# Substitutions in a nanobody against a DUF2116 Zn-ribbon protein

A glutamate sits on a helix of the target, its carboxylate facing a tyrosine and an asparagine of a nanobody (VHH). The target is a DUF2116 family Zn-ribbon domain-containing protein from a Rikenellaceae bacterium. Every structure and outcome here comes from computation, and none from an assay.

Target: MRTKKQTKCYCLECGTELTGRKGKKFCNTDCKNKYNNRKNQTIRRYKEETINRLSRNYEILESLLMEKLPNMGLKELNSLGFDDNCFTIRTKENHGHDTRCCFDISYDITSNKIFNIKRKSLTKD

Starting nanobody: QVQLQESGGGLVQAGGSLRLSCAASGSSLSIKSAGWYRQAPGKQREFVAISVIPGSLAAGSVKGRFTISRDNAKNTVYLQMNSLEPEDTAVYYCNVWIERVLYWGQGTQVTVSA

The two are predicted to dock like this:
Amino acid sequence: MRTKKQTKCYCLECGTELTGRKGKKFCNTDCKNKYNNRKNQTIRRYKEETINRLSRNYEILESLLMEKLPNMGLKELNSLGFDDNCFTIRTKENHGHDTRCCFDISYDITSNKIFNIKRKSLTKD
Amino acid sequence: QVQLQESGGGLVQAGGSLRLSCAASGSSLSIKSAGWYRQAPGKQREFVAISVIPGSLAAGSVKGRFTISRDNAKNTVYLQMNSLEPEDTAVYYCNVWIERVLYWGQGTQVTVSA
């Protein structure tokens, strides 16, 4: 006869072996709260880091737009702190030539430069 | 109301150096970016340098010779110009971006004699 028991169940927070009903995940409310609080803090930090990267890119693009600098080498752009892996939307992709957005600012990018920086109309959609 | 005062221009011999200053006056200023531009007689205004936190960049024609910097405590932007050449002769303008407005200075003359 095969044994059906594969593993014992353990509290997700403290690791203590659980007793009681099937599907129990925490030994008590304190462990449940600690686990959820730590998980939520981690999620919040990840979101904040991504938003900060997008915001930095936006400030750089906005500054280029305000200064009327219509194109820039990607190496120079990266030296300003631009993260070319971080954008909100890709609206066109064409073998090494992307059109992307960082919020309401669109730009074209290749492997070595960015250009065609413009602010989108927010009323169109 | 923000006003910009440029200073540090003048006449200098080729190979010399100048440091331009652009001081912003007003209360509680936070400069998001700053730039230097120049305009020679009969030519269009051209980009010289930009400072965006945390980085800065100079135009290719002046790279390695000109450096933009700033002192946020004094709300002042600088352009250090080294190894000056007669082709650098122009009126130099600073700008600063504060909140939603880009402010321009009135310009300072730099003349480089052979």

Numbering runs sequentially along each chain and follows no antibody scheme. That glutamate is target E67, hydrogen-bonded to binder Y37 and N95. Binder W97 and L102, in CDR3, lie against target M66, while CDR2 reaches target I60 and S63 through V52, and target M72, E76 and L80 through L57.

Each trial alters the working design, meaning the best binder so far.

## K32S/V52Y/N95D

Q: Is K32S/V52Y/N95D positive, negative or null for predicted affinity?

A: Negative, most likely. In the binder, K32 grazes target E62, V52 rests on target I60 and S63, and N95 hydrogen-bonds to target E67. The variant has no reliable pose. Aspartate could repel E67 and tyrosine could crowd the helix, but the effects cannot be separated.

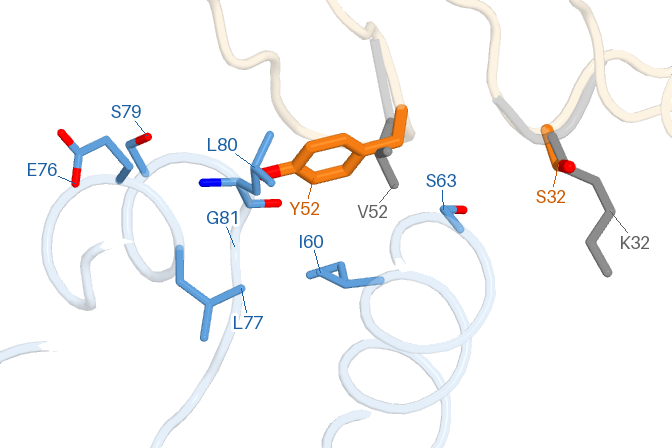
V52Y and K32S laid onto the earlier pose near target I60, S63 and L80, with old side chains gray, new ones orange and target residues blue. The close-ups each come from a single predicted structure, whose polar contacts are dashed; only those that persist from model to model count as bonds in the text.

## A34G/L102D

Q: Would A34G/L102D change how the nanobody binds?

A: Yes, it is predicted to bind more weakly. Binder A34 only brushes target E67, whereas L102 lies against target M66. The new contacts are uncertain. Aspartate seems a poor partner for a methionine amid acidic residues, though the glycine may also contribute.

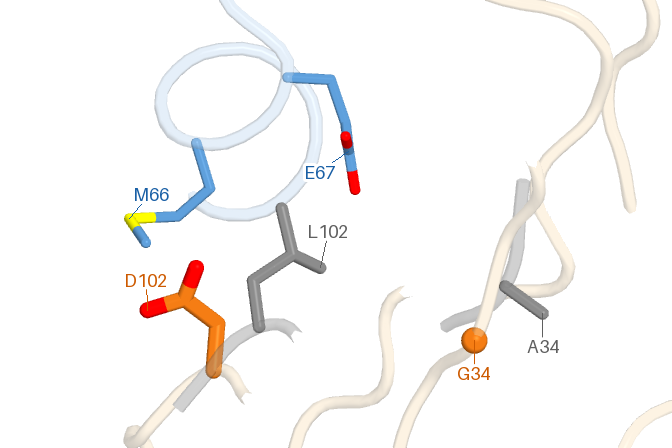
L102D and A34G beside target M66 and E67.

## L102G

Q: Does L102G favour or disfavour binding?

A: It disfavours predicted binding, and no dependable pose emerges. This time position 102 changes alone and gains no charge. Glycine removes the side chain that covers target M66, suggesting that this nonpolar contact matters.

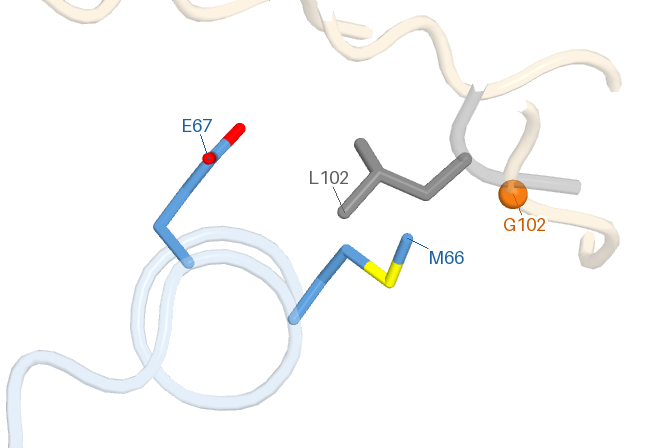
L102G beside target M66 and E67.

## L29G/K32R/S56K

Q: How should we rate L29G/K32R/S56K for predicted affinity?

A: Positive, most likely. In CDR1, K32 hardly reaches target E62, but R32 forms salt bridges with target E59 and E62. Position 29 makes no steady contact either way, and 56 still skims target S79 and L80. Binder I53 gains a backbone hydrogen bond to target R56.

Arginine's broad, charged tip suits neighbouring glutamates, a plausible explanation that this trial does not isolate. All three substitutions enter the working design.

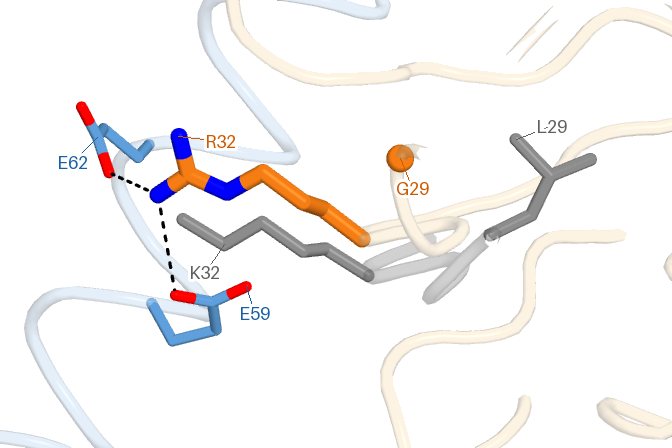
K32R and L29G, with target E59 and E62.

## G35Y/L57G

Q: Would G35Y/L57G bind any differently from the working design?

A: Yes, far more weakly, by prediction. Binder G35 sits at the edge of contact with target E67, and L57 lies across target M72, E76 and L80. The variant cannot be placed with confidence. Tyrosine may not fit at 35, or glycine may loosen CDR2.

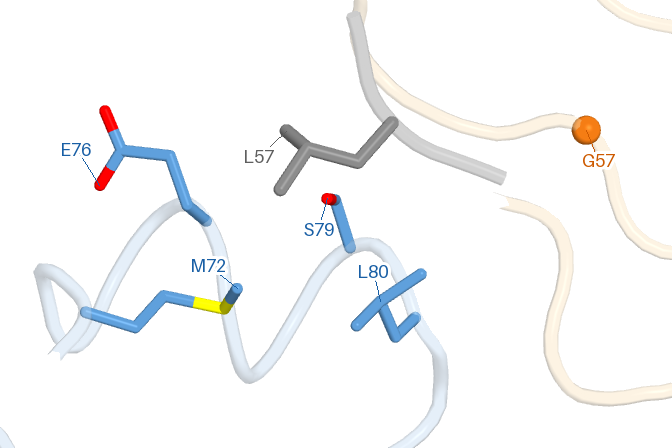
L57G laid onto the earlier pose, near target M72, E76, S79 and L80.

## G35A/I53L

Q: What does G35A/I53L do for binding?

A: It favours predicted binding. Binder A35, like the glycine, just brushes target E67, and L53 keeps the backbone hydrogen bond to target R56. Nearby, binder I50 shifts from target E67 to L80, while binder V52 and P54 lose their packing against target S63 and R56, respectively.

Pairing isoleucine with leucine may help, but the contacts do not single out either substitution. Both are carried forward.

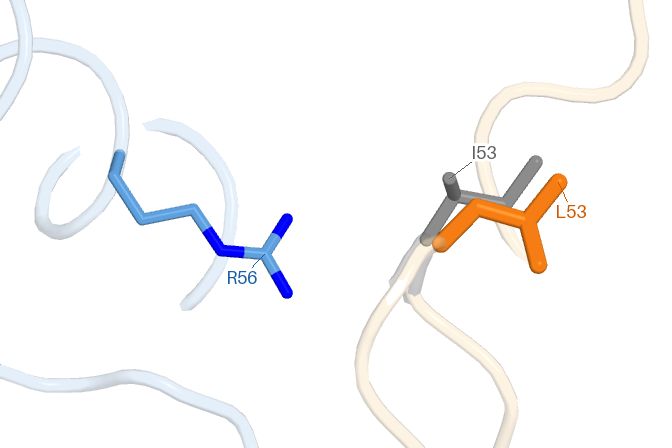
I53L beside target R56.

## S33Y/G55S/L57I

Q: Is S33Y/G55S/L57I positive, negative or null for predicted affinity?

A: Strongly negative, most likely. Binder S33 lightly meets target S63 and E67, G55 skirts target R56, S79 and L80, and L57 covers target M72, E76 and L80. No trustworthy pose remains. Enlarging small residues so near the target could cause crowding, as could isoleucine's branch beside the backbone.

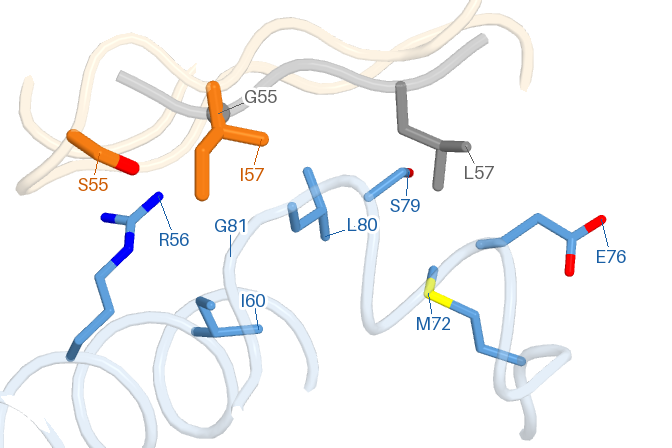
L57I and G55S laid onto the earlier pose, near target R56, M72, E76 and L80.

## A35P/I50Y/R100K

Q: Would A35P/I50Y/R100K alter binding?

A: Yes, the prediction is much weaker binding, with the pose unresolved. Beforehand, binder I50 rests on target L80, while A35 and R100 graze target E67 and M66, respectively. Proline could distort the backbone, tyrosine adds bulk, and lysine offers fewer hydrogen bonds than arginine. Any of these might be responsible.

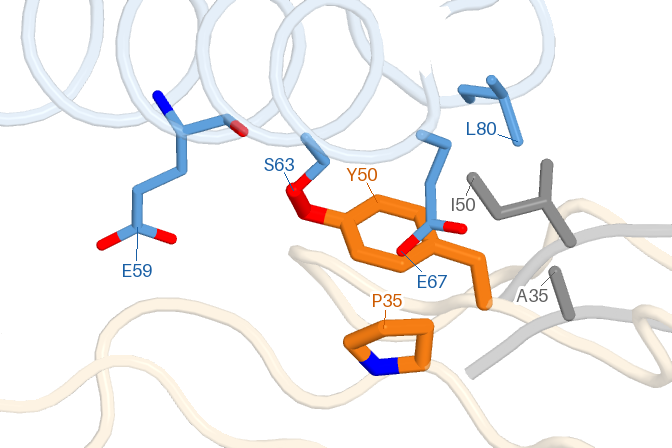
I50Y and A35P, with target E59, S63, E67 and L80.

## R32L/L57I

Q: Does R32L/L57I favour or disfavour binding?

A: It strongly disfavours predicted binding and leaves the pose in doubt. Leucine cannot keep binder R32's salt bridge to target E62. Isoleucine also reshapes the side chain facing target M72, E76 and L80, so we cannot blame the lost charge alone.

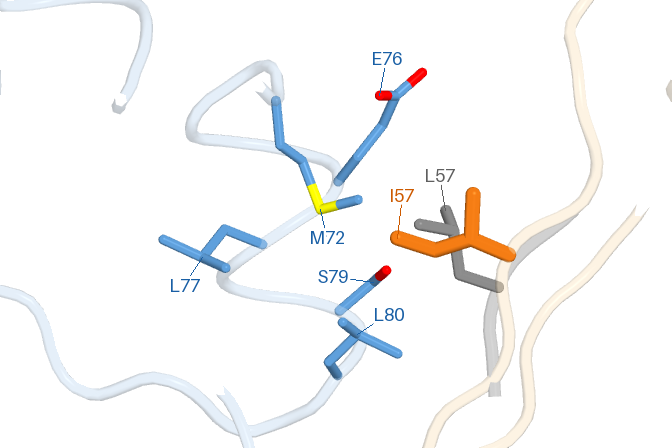
L57I near target M72, E76, L77, S79 and L80.

## V52R

Q: How does V52R rate for predicted affinity?

A: Strongly negative, most likely. In the working design, V52 nestles against target E59 and makes a backbone hydrogen bond to target R56. Arginine might seem a natural partner for E59, yet it yields no convincing pose. There is probably too little room for so long a side chain.

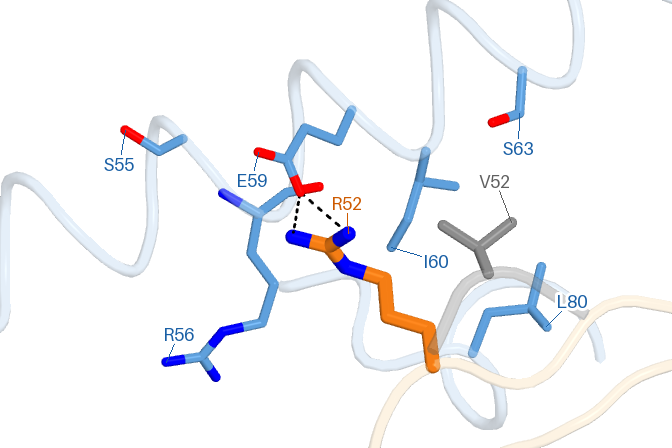
V52R among target R56, E59, I60, S63 and L80.

## L57K

Q: Would L57K bind differently from the working design?

A: Yes, it is expected to bind far more weakly, and its placement is uncertain. Binder L57 touches target E76, but also the nonpolar M72 and L80. Burying lysine's charge beside them may cost more than any attraction to the glutamate repays.

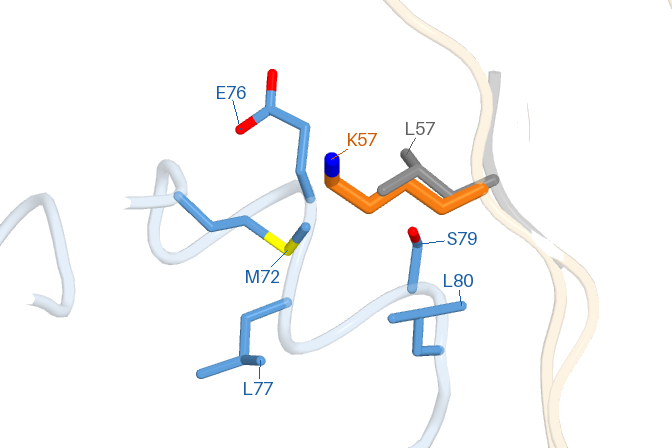
L57K laid onto the earlier pose, near target M72, E76 and L80.

## V52L

Q: What does V52L do for binding?

A: It strongly disfavours predicted binding. Leucine keeps valine's nonpolar character beside target E59 and R56 and adds just one carbon, yet no reliable pose survives. Together with the tyrosine and arginine variants, this suggests a tight limit on size or shape at binder position 52.

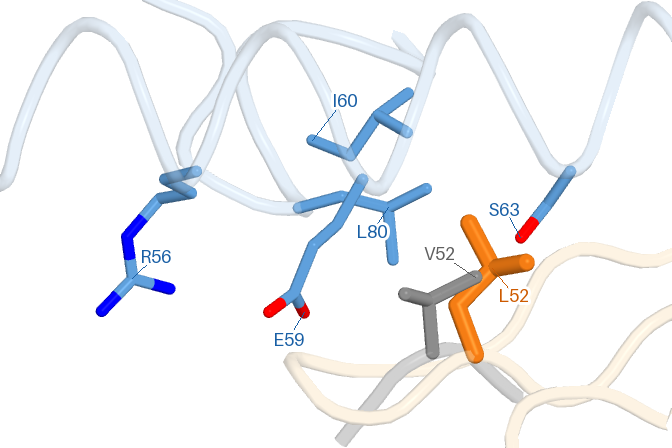
V52L among target R56, E59, I60, S63 and L80.

## N95W/L102G

Q: Is N95W/L102G positive, negative or null for predicted affinity?

A: Strongly negative, most likely. Binder N95 hydrogen-bonds to target E67, and L102 now lies against both M66 and E67. The variant's contacts cannot be read with confidence. L102G has already lowered predicted binding alone, and replacing a small amide with a bulky ring may add to the harm.

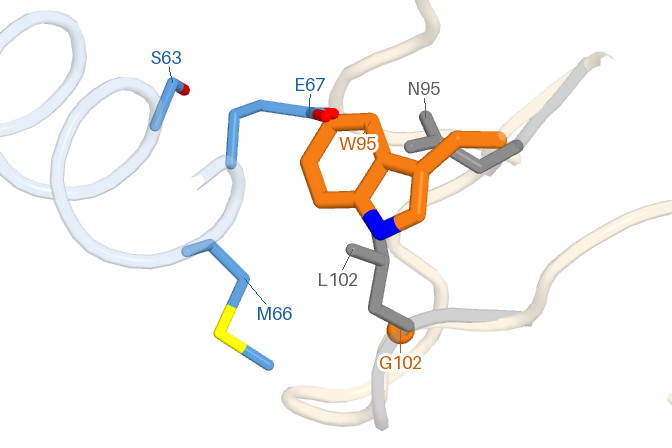
N95W and L102G laid onto the earlier pose, near target S63, M66 and E67.

## K56H

Q: Would K56H make any difference to binding?

A: No, essentially none is predicted. Lysine and histidine alike only skim target S79 and L80, so a full positive charge seems unnecessary at this edge of CDR2. The working design keeps K56.

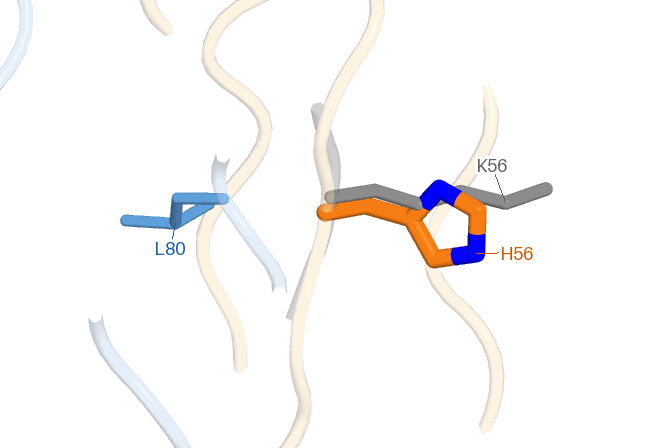
K56H beside target L80.

## L57A

Q: Does L57A favour or disfavour binding?

A: It favours predicted binding. Alanine gives up leucine's packing against target M72, E76 and L80 and merely brushes S79 and L80. Binder V52 and L53 lose their backbone hydrogen bonds to target R56, but V52 gains packing against target S63, and L53 against target R56 and I60.

A smaller side chain may let CDR2 settle better on the helix, which lysine and isoleucine would not allow. Glycine came only with G35Y, so its own effect is unknown. L57A joins the working design.

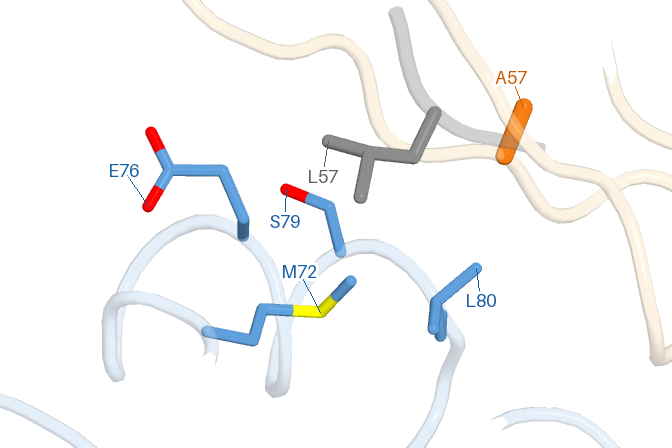
L57A near target M72, E76, S79 and L80.

## R100L

Q: How should we rate R100L for predicted affinity?

A: Strongly negative, most likely. Both side chains make only glancing contact with target M66, although binder S33 loses its hydrogen bond to target S63. The local contacts do not explain so large a drop. Arginine may support the shape of CDR3 or complement the acidic helix from a distance.

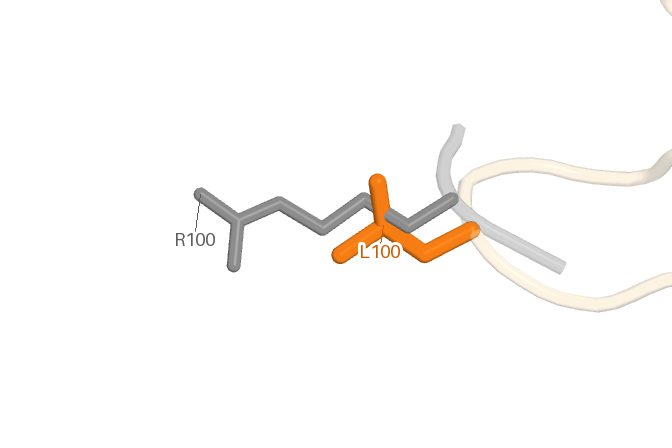
R100L, with no target residue close enough to be drawn.

## L53I/W97F

Q: Would L53I/W97F bind differently from the working design?

A: Yes, far more weakly, by prediction. Binder I53 keeps target R56 and I60 but loses G81, while F97 keeps target E62 and M66 but loses S63. Binder Y37 gains packing against target E67, but binder V52, K56 and A58 lose theirs against target E59, L80 and E76, respectively. Both new side chains reach less far, which may loosen the fit, though neither is tested alone.

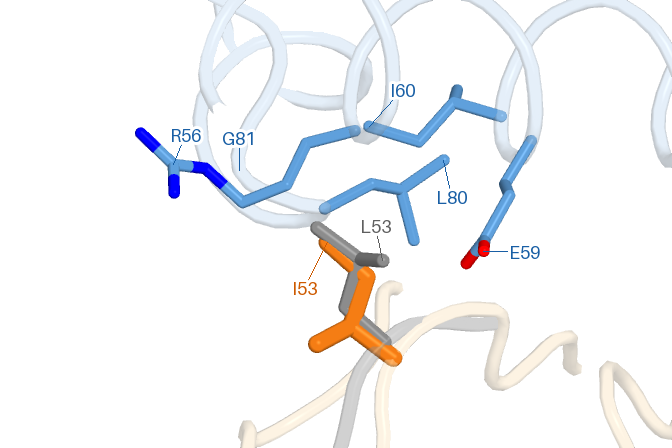
L53I among target R56, E59, I60, L80 and G81.

## L102H

Q: What does L102H do for binding?

A: It strongly disfavours predicted binding. Histidine still lies against target M66 and trades leucine's packing on target E67 for a hydrogen bond, but binder N95 loses its own bond to E67. The ring may compete with N95 while giving methionine a more polar neighbour. As with aspartate and glycine, leucine's nonpolar bulk appears to be missed.

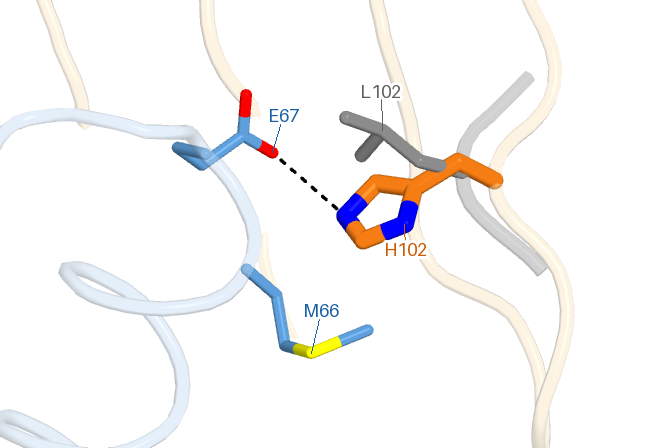
L102H beside target M66 and E67.

## The final design

The best design overall carries L29G/K32R/G35A/I53L/S56K/L57A. It is predicted to bind far better than the starting nanobody, with a confidently modelled interface.

Final nanobody: QVQLQESGGGLVQAGGSLRLSCAASGSSGSIRSAAWYRQAPGKQREFVAISVLPGKAAAGSVKGRFTISRDNAKNTVYLQMNSLEPEDTAVYYCNVWIERVLYWGQGTQVTVSA

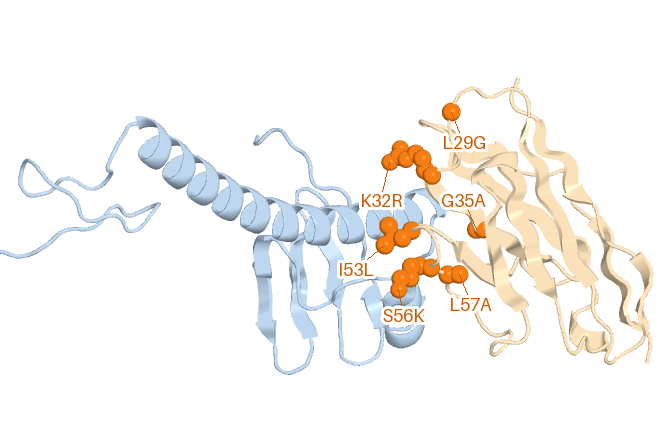
The whole final complex, with the target pale blue, the binder pale orange and side chains that differ from the start as orange spheres.

## What this target wants from a binder

Along the acidic helix, the predictions favour polar partners: binder R32 for target E62, S33 for target S63, and Y37 and N95 for target E67. Beside these they favour broad hydrophobic cover, with binder W97 and L102 over target M66 and framework F47 against target L69. Support is most direct for L102, since the others change only in combinations or never.

In CDR2 they favour a close fit: compact V52 against target E59, I60 and S63, L53 against target R56, I60 and G81, and a small alanine at 57. Binder I50, K56 and A58 gather around target L80, and position 56 tolerated histidine when tried.

The predictions argue against larger side chains at binder position 52, lysine at 57, glycine or polar residues at 102, and leucine in place of R100, however slight that arginine's contact looks.